The target is a nitroreductase/quinone reductase family protein from Actinomycetes, possibly a single domain of it: MTLEVPGRRTRRTTAVPLALAEHEGERYLVAILGADTHWVRNVHANGNRGVLRRGRRETVQLEEVDPGDSAPILRHYLTCAPGARPHLPVDQRAALEDFERIAPQFPVFRLSTDIPVTEKNPRDDFESGEERT

The starting binder is an antibody Fv: VH: EVQLQQSGVELVRAGSSVKMSCKASGYTFTDYAMNWVKQRPGQGLEWIGYNIPEVDKTTYNEKFKGKTTLTVDKSSNTAYMQLRSLTSEDSAVYFCARQPLFGPEPQFDYWGQGTTLTVSS VL: DIQMTQIPSSLSASLGDRVSISCRASQDIYNSVNWYQQKPDGTIKLLIYFTNKLQSGVPSRFSGSGSGTDYSLTISNLEQEDIATYFCQQVQKLPFTFGGGTKLEIK

Predicted starting complex, target first:
């Protein structure tokens, strides 16, 4: 799965393959390299928004989970995202409190579908029977 | 095409230092970790450590802390490994190998050709 | 550290044979095992990653299997170009560790 977001300096679209975790009906991304990772900084510069490519494109908002609440998500992430395993200093067998201790190092983002703020073209308010795209 | 081109054969005296290189091309350098692996004659493979250029992080196998220094130059897409205080135990072939940072599974999908180091007394 | 025990250390087989190489991890590695081929000239390439995923460009006669602590690489229909040393690697936990290798010869 790929997250697309404009580069903060170039304004060109960047694309990053990331593992998406689903946990208790919500979708998450984890910054396994920490907050200084380019995609995290680009997301912040883009109003905490990006485009998720999972066969289809979806505009998403990324809300950072409070580190005090992210430990169960981090533990779940290690079971479903093997690429993360070498980067975290704990493994799937660790107690939840061990994840609590490291949680501030690994920002967790909850994804929700965003309703894009599109520029309102004066002609876009067509009468009924015309589909907007 | 992806290429990892390593520097040439090194013959050095015990007690000295050596610095070898791994020049990457054909891919986005910061999307991958650069790993270093040691192979002594007739022996298996040992992971030395890696650099993560994306966040300027270096991680070492504890066995090699103090012996090695791993660096990267992002402007030239080149990784370096320096070995210090050389002994005959350091005589080996040293490989660089890249590892995807943002994929679902870790693997060393491309390897350099190896640099042979011979330490003479 | 996670120890990877690879057997056999060497093996001799005929062209067309089916051979298997075993790796045992000292603890569960949750399918985080890769297999590499080292040709006689010393060059190394990835064959299989995450237990059973075939790297692009690798012939389908190579396959991987296993779970928990026990993993294997199978080469079916052995060819001359398969003369090499084979290594498993765990990537569950740092430090990454390799099996001791299996030298394959064609008799």
């Amino acid at each position: 799965m790929t997250l697309e977001v404009p580069g903060r300096r170039t304004r060109r679209t960047t694309a990053v393959p990331l593992a998406l975790a689903e946990h208790e009906g919500e979708r998450y991304l984890v910054a396994i390299l920490g907050a200084d990772t380019h995609w995290v900084r680009n997301v912040h510069a883009n109003g905490n928004r990006g485009v998720l490519r999972r066969g289809r494109r979806e505009t998403v908002q990324l809300e950072e989970v409070d580190p005090g609440d992210s430990a169960p998500i981090l533990r779940h992430y290690l079971t479903c995202a093997p690429g993360a395993r070498p980067h975290l200093p704990v493994d799937q067998r660790a107690a939840l409190e061990d994840f609590e201790r490291i949680a501030p190092q690994f920002p967790v983002f909850r994804l929700s579908t965003d309703i894009p703020v599109t520029e309102k073209n004066p002609r876009d308010d067509f009468e009924s029977g015309e589909e907007r795209t | 095409e992806v290429q990892l081109q390593q520097s040439g054969v090194e013959l050095v005296r015990a007690g000295s230092s050596v610095k070898m290189s791994c020049k990457a091309s054909g891919y986005t350098f910061t999307d991958y970790a650069m790993n270093w692996v040691k192979q002594r004659p007739g022996q298996g493979l040992e992971w030395i450590g890696y650099n993560i250029p994306e966040v300027d992080k270096t991680t070492y196998n504890e066995k090699f802390k103090g012996k090695t220094t791993l660096t990267v130059d992002k402007s030239s897409n080149t990784a370096y490994m320096q070995l210090r205080s050389l002994t005959s135990e350091d005589s080996a072939v040293y490989f660089c190998a890249r590892q995807p940072l943002f994929g679902p599974e870790p693997q060393f999908d491309y390897w350099g050709q190896g640099t042979t180091l011979t330490v003479s007394s | 550290d996670i120890q990877m025990t690879q057997i056999p250390s060497s093996l001799s087989a005929s062209l067309g044979d089916r051979v298997s190489i075993s790796c045992r991890a000292s603890q569960d590695i949750y399918n985080s095992v890769n297999w590499y081929q080292q040709k006689p000239d010393g060059t190394i390439k990835l064959l299989i990653y995450f237990t059973n995923k075939l790297q692009s460009g690798v012939p389908s006669r190579f396959s991987g299997s296993g779970s928990g602590t026990d993993y294997s690489l199978t080469i079916s229909n052995l060819e001359q170009e398969d003369i090499a040393t084979y290594f498993c690697q765990q990537v569950q936990k740092l430090p990454f560790t390799f099996g001791g290798g299996t030298k394959l010869e064609i008799k």

Every structure and outcome described here comes from a model's prediction, not from an experiment. Numbering runs sequentially along each chain. Binder residues are marked VH or VL, and all others belong to the target.

The site spans a strand at Ala15 to Pro17, a loop and helix from Leu33 to His38, and a largely helical stretch from Pro82 to Pro86. At the start, VH covers the first two regions and shares the third with VL, which also reaches Gln92. Each trial is compared with the reference, the best design so far.

VH Asp31, in CDR-H1, has no steady contact with the target. Does swapping VH Asp31 to Asn strengthen binding? No, predicted binding stays about the same, and the reference stands. The new amide hydrogen-bonds to the backbone of Ala15, but CDR-H3 both gains and loses contacts, so the changes may cancel.

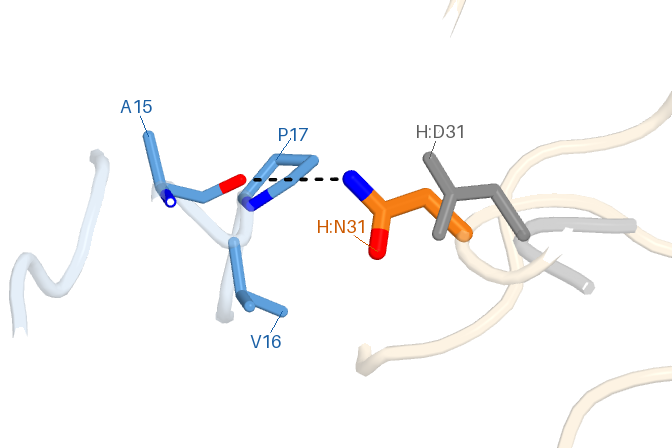
VH Asp31 to Asn near Ala15, Val16 and Pro17, with the old side chain gray, the new one orange and target residues blue. Only one of the repeated predictions is pictured each time, with dashes for its possible hydrogen bonds; the text goes by what most predictions agree on, which may be fewer bonds.

VH Val55 in CDR-H2 and VH Leu101 in CDR-H3 both rest against Leu33. How does a variant with VH Val55 to Thr and VH Leu101 to Tyr stack up against the reference? It is predicted to fall behind. The tyrosine keeps Leu33 and reaches His87, but the threonine leaves Leu33 and only grazes Asp36. Thinning the hydrophobic cover over Leu33 may be the cost, though neither swap is tested alone.

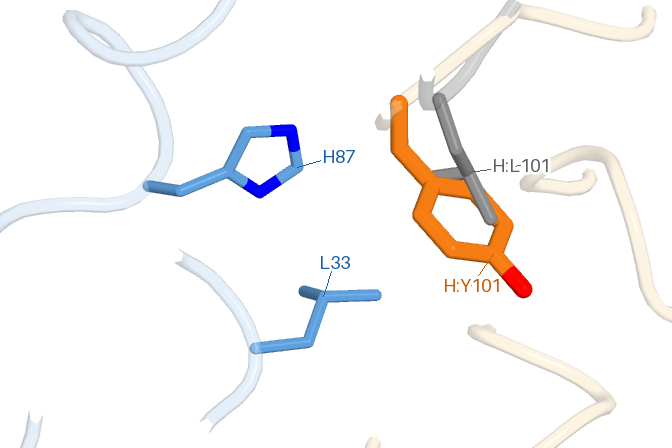
VH Leu101 to Tyr beside Leu33 and His87.

VL Val91, in CDR-L3, just brushes Pro86. Gain, loss or no change from VL Val91 to Arg? A predicted loss. Arginine gets no better hold on Pro86, while VH contacts with Leu33, Pro17 and Pro82 disappear. Perhaps the long, charged side chain disturbs neighboring loops.

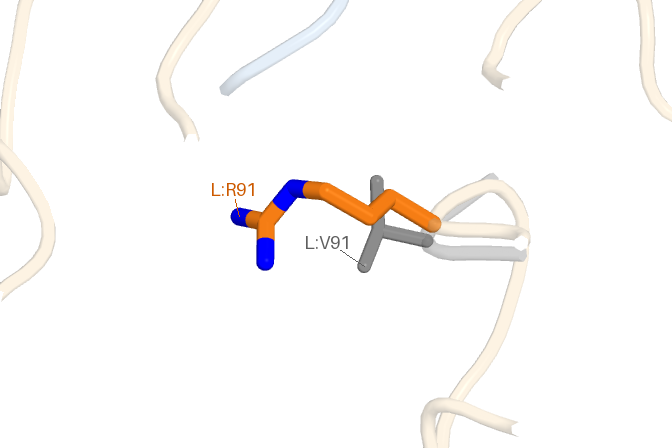
VL Val91 to Arg, with no target residue close enough to be drawn.

VH Glu54, in CDR-H2, touches Leu33, Thr37 and His38 and hydrogen-bonds to the His38 backbone. VH Pro104, in CDR-H3, hardly meets Gly83. Do VH Glu54 to Asp and VH Pro104 to Glu together strengthen binding? Yes, the model predicts so, and this becomes the reference. The aspartate gives up Leu33 but keeps the other contacts and adds a hydrogen bond from its own backbone to His38. VH Glu104 bonds backbone to backbone with Gly83, as VH Phe102 now does with Ala19. A shorter acid may draw CDR-H2 closer, and replacing proline frees a backbone NH, but this trial cannot divide the credit.

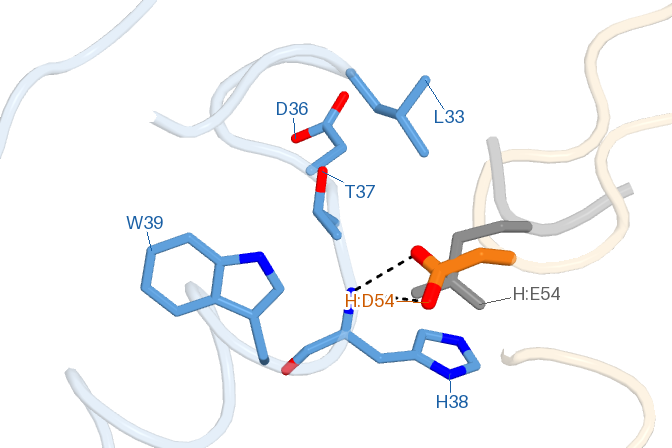
VH Glu54 to Asp among Leu33, Asp36, Thr37, His38 and Trp39.

In this reference, VH Asp31 lightly touches Ala15. How does VH Asp31 to Asn compare now? It comes out ahead in the prediction and is carried forward. Asparagine again bonds to the Ala15 backbone and also lies against Pro17. Its amide can donate a hydrogen bond where a carboxylate cannot, an advantage that seems to depend on how the surrounding loops sit.

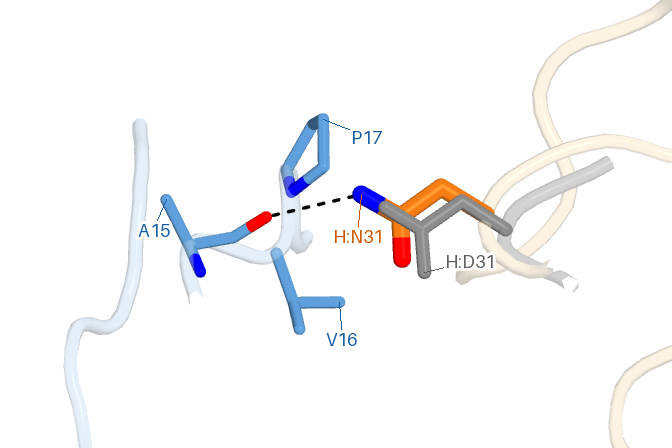
VH Asp31 to Asn alongside Ala15, Val16 and Pro17.

VH Phe102 nestles among Val16, Leu18, Leu33, Thr37 and Trp39 while bonding to the Ala19 backbone. Next door, VH Gly103 bonds to the Gly83 backbone. Gain, loss or no change from VH Phe102 to Tyr with VH Gly103 to Leu? A large predicted loss. The tyrosine loses Thr37, Trp39 and the Ala19 bond. The leucine meets Pro17 and Leu18, but neither it nor VH Glu104 bonds to Gly83. A hydroxyl in a greasy pocket, bulk at the loop tip, or both could be responsible.

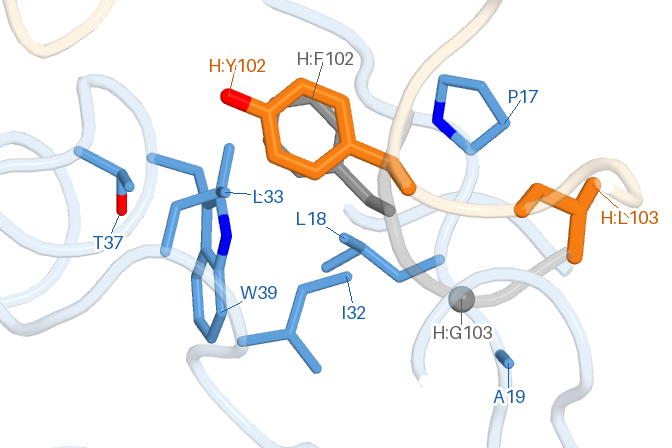
VH Phe102 to Tyr and VH Gly103 to Leu amid Pro17, Leu18, Ala19, Leu33 and Trp39.

VH Asp54 holds Thr37 and His38, and VH Phe102 fills its pocket. Does pairing VH Asp54 to Asn with VH Phe102 to Ile strengthen binding? No, modelled binding gets far weaker. The asparagine only skims Thr37 and His38, with no hydrogen bonds. The isoleucine keeps Leu33 but shifts toward Ile32 and His87, and the loop's bonds to Ala19 and Gly83 vanish. Two anchors appear to slip at once, so neither swap can take all the blame.

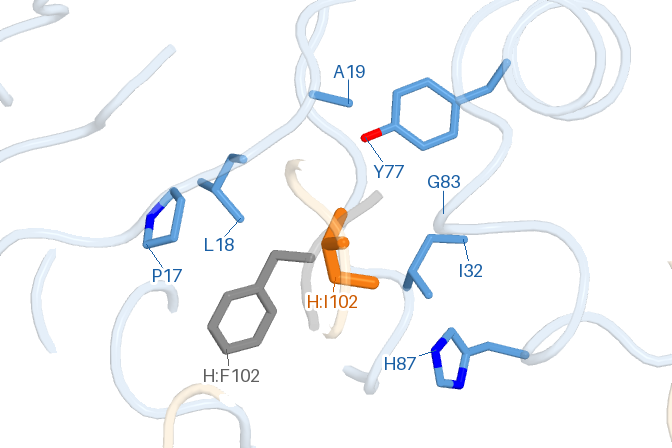
VH Phe102 to Ile, with Pro17, Leu18, Ala19, Ile32, Gly83 and His87.

VH Thr58 in CDR-H2 and VH Gln107 in CDR-H3 make no lasting target contact, while VH Gly103 has its bond to Gly83. Where do VH Thr58 to Ile, VH Gly103 to Glu and VH Gln107 to Ala leave the design? Behind the reference, by prediction. The isoleucine and alanine remain out of contact. The glutamate trades Gly83 for a bond to the Met1 backbone and contact with Pro17 through Ala19. The binder's bonds to Ala15 and Ala19 are lost, suggesting a displaced loop.

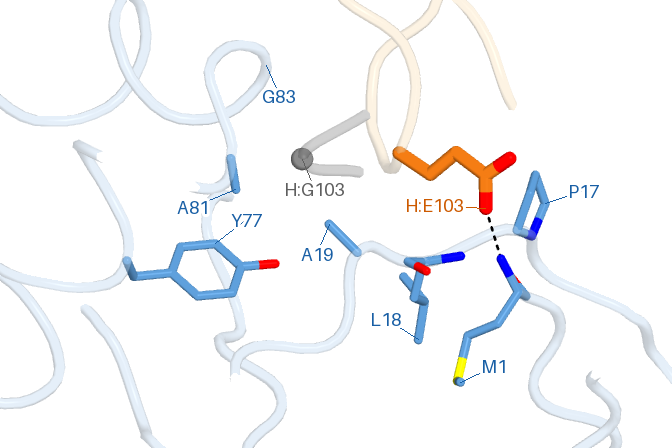
VH Gly103 to Glu near Met1, Pro17, Leu18, Ala19 and Gly83.

Gain, loss or no change from VH Gly103 to Glu alone, replacing the glycine that bonds to Gly83? A computed loss. Glutamate again reaches Met1, Pro17 and Leu18, while VH Leu101 leaves Leu33 and VH Phe102 loses Ala19 and Thr37. This swap is enough to hurt here, probably by pulling its neighbors out of place.

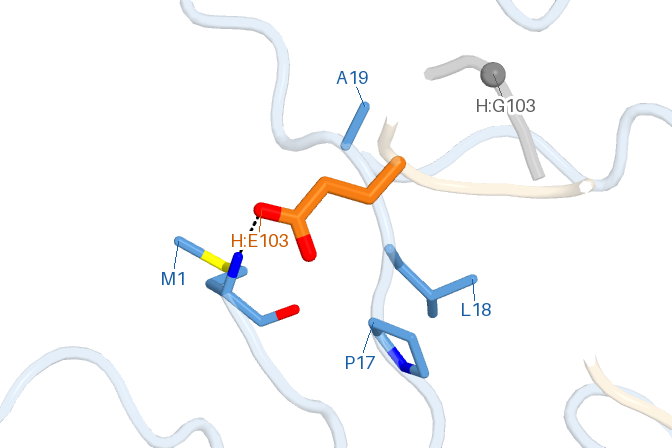
VH Gly103 to Glu by Met1, Pro17, Leu18 and Ala19, with the old binder laid onto the new pose.

Does VH Gly103 to Met, an uncharged replacement at the same Gly83 contact, strengthen binding? No, it is expected to weaken greatly. Methionine touches only Pro17, the bond to Gly83 goes, and VH Pro106 comes off Pro82. The trouble in this version of the loop therefore seems to go beyond charge, to the room or flexibility that glycine provides.

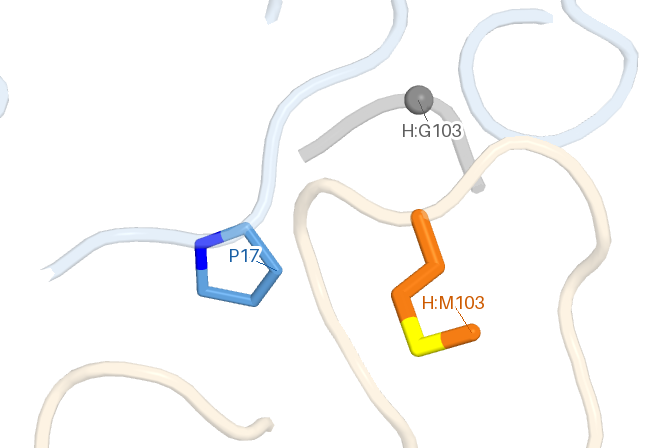
VH Gly103 to Met beside Pro17, with the old binder laid onto the new pose.

VH Tyr50, in CDR-H2, grazes His87, VH Gly103 bonds to Gly83, and VL Leu94, in CDR-L3, leans on Pro86. How do VH Tyr50 to Phe, VH Gly103 to Phe and VL Leu94 to Lys fare together? They are predicted to land far behind. VH Phe50 meets His87, VH Phe103 meets Pro17 and Leu18, and the lysine adds a bond to the Pro86 backbone. Yet the bonds to Gly83 and Ala15 go, along with the Trp39 contact. Bulk at VH 103 is a plausible cause, though the other swaps may contribute.

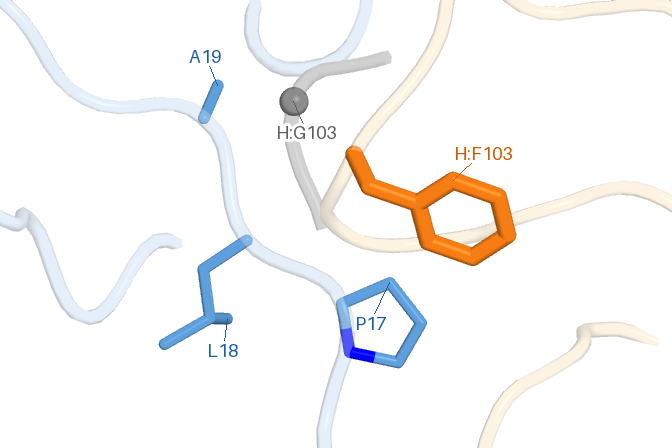
VH Gly103 to Phe near Pro17, Leu18 and Ala19, with the old binder laid onto the new pose.

VH Asp54 touches Thr37 and bonds to His38 through both side chain and backbone. Gain, loss or no change from VH Asp54 to Glu? The model predicts a loss. Glutamate regains Leu33, but its own backbone no longer bonds to His38. With the charge unchanged, the extra length is the likely fault.

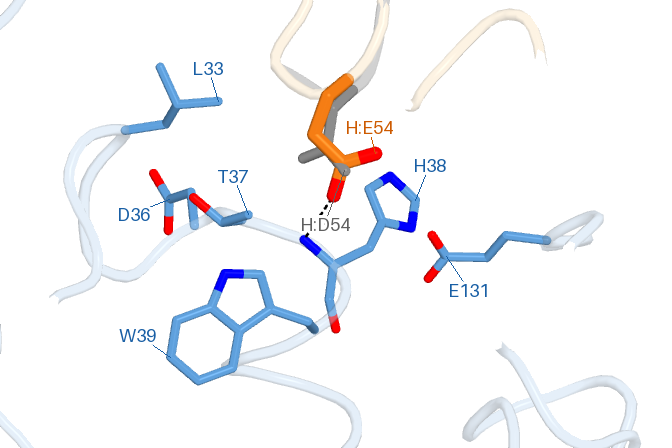
VH Asp54 to Glu among Leu33, Asp36, Thr37, His38 and Trp39.

Along CDR-H3, VH Gly103 bonds to Gly83, VH Glu105 touches Pro82, and VH Pro106 touches Pro82 and Gly83. Do VH Gly103 to Glu, VH Glu105 to Tyr and VH Pro106 to Ser strengthen binding? Yes, predicted binding improves, and all three enter the reference. The glutamate lies against Pro17, the tyrosine against Pro82 and the serine against Gly83. VH Phe102 keeps its Ala19 bond this time, and VH Tyr50 bonds to His87. Since the glutamate hurts alone, its partners apparently change the balance: serine may relax the loop, and an aromatic ring suits a proline surface. Their separate shares are unknown.

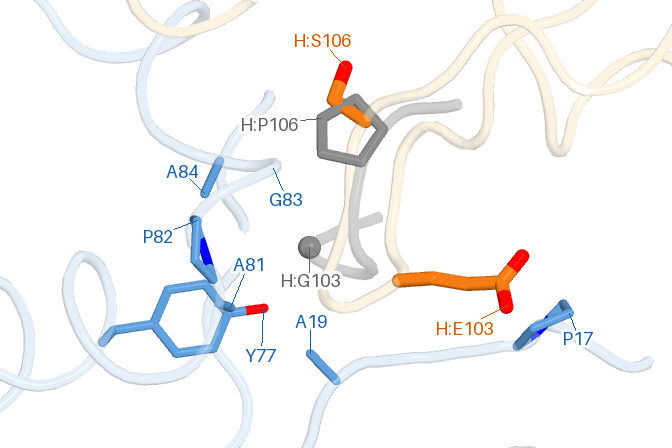
VH Gly103 to Glu and VH Pro106 to Ser near Pro17, Ala19, Pro82 and Gly83.

With CDR-H3 remodelled, VH Asp54 still holds Thr37 and His38. How does VH Asp54 to Glu measure up against this reference? It trails in the prediction. Glutamate again trades its backbone's bond to His38 for contact with Leu33, while VH Asn31 loses Ala15 and Val16 and VH Leu101 leaves Leu33. The shorter acid appears to fit better in both settings.

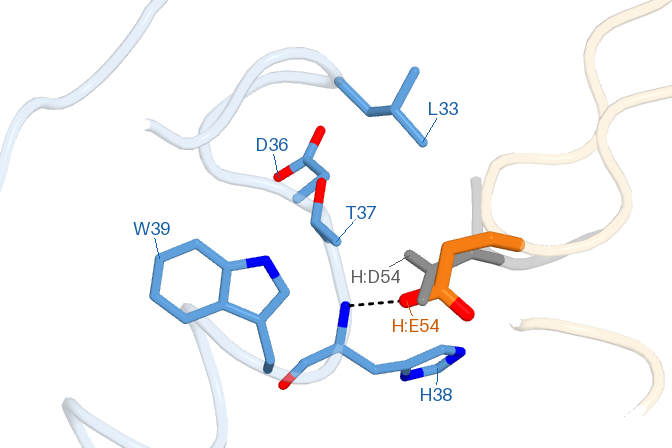
VH Asp54 to Glu beside Leu33, Asp36, Thr37, His38 and Trp39.

The best design overall carries VH Asp31 to Asn, Glu54 to Asp, Gly103 to Glu, Pro104 to Glu, Glu105 to Tyr and Pro106 to Ser, with VL unchanged. It is predicted to bind far better than the start, with a confidently modelled interface: VH: EVQLQQSGVELVRAGSSVKMSCKASGYTFTNYAMNWVKQRPGQGLEWIGYNIPDVDKTTYNEKFKGKTTLTVDKSSNTAYMQLRSLTSEDSAVYFCARQPLFEEYSQFDYWGQGTTLTVSS VL: DIQMTQIPSSLSASLGDRVSISCRASQDIYNSVNWYQQKPDGTIKLLIYFTNKLQSGVPSRFSGSGSGTDYSLTISNLEQEDIATYFCQQVQKLPFTFGGGTKLEIK

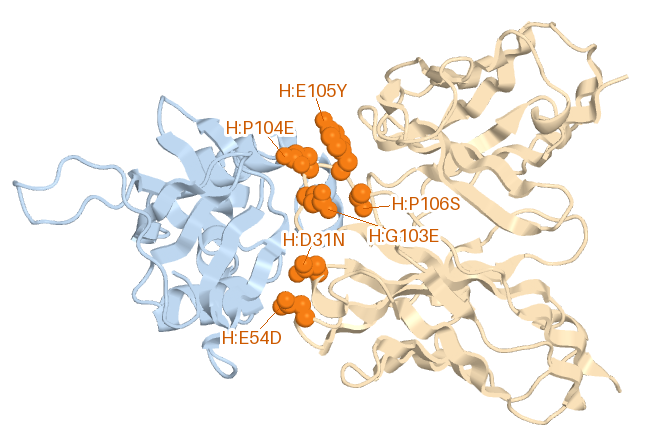
The whole final complex, with the target pale blue, the binder pale orange and side chains that differ from the start as orange spheres.

The predictions favor a hydrophobic center surrounded by backbone hydrogen bonds. Phenylalanine at VH 102 fills the pocket of Val16, Leu18, Leu33, Thr37 and Trp39, while VH Ile52, Val55 and Leu101 cover Leu33. Around them, the best design uses a short acid at VH 54 for His38, an amide at VH 31 for Ala15, and the CDR-H3 backbone for Ala19 and Gly83. VH Tyr105 and VL Phe50 meet Pro82, VH Tyr50 meets His87, VL Leu94 and VL Phe96 cover Pro86, and VL Tyr30, Ser32 and Gln92 hydrogen-bond to Arg85.

The same predictions argue against lengthening VH Asp54, placing arginine at VL 91 or putting a bulky hydrophobic residue at VH 103, and variants that replace VH Phe102 fare poorly too. Glutamate at VH 103 is favored only alongside the changes at VH 105 and 106, so that loop is best judged as a whole.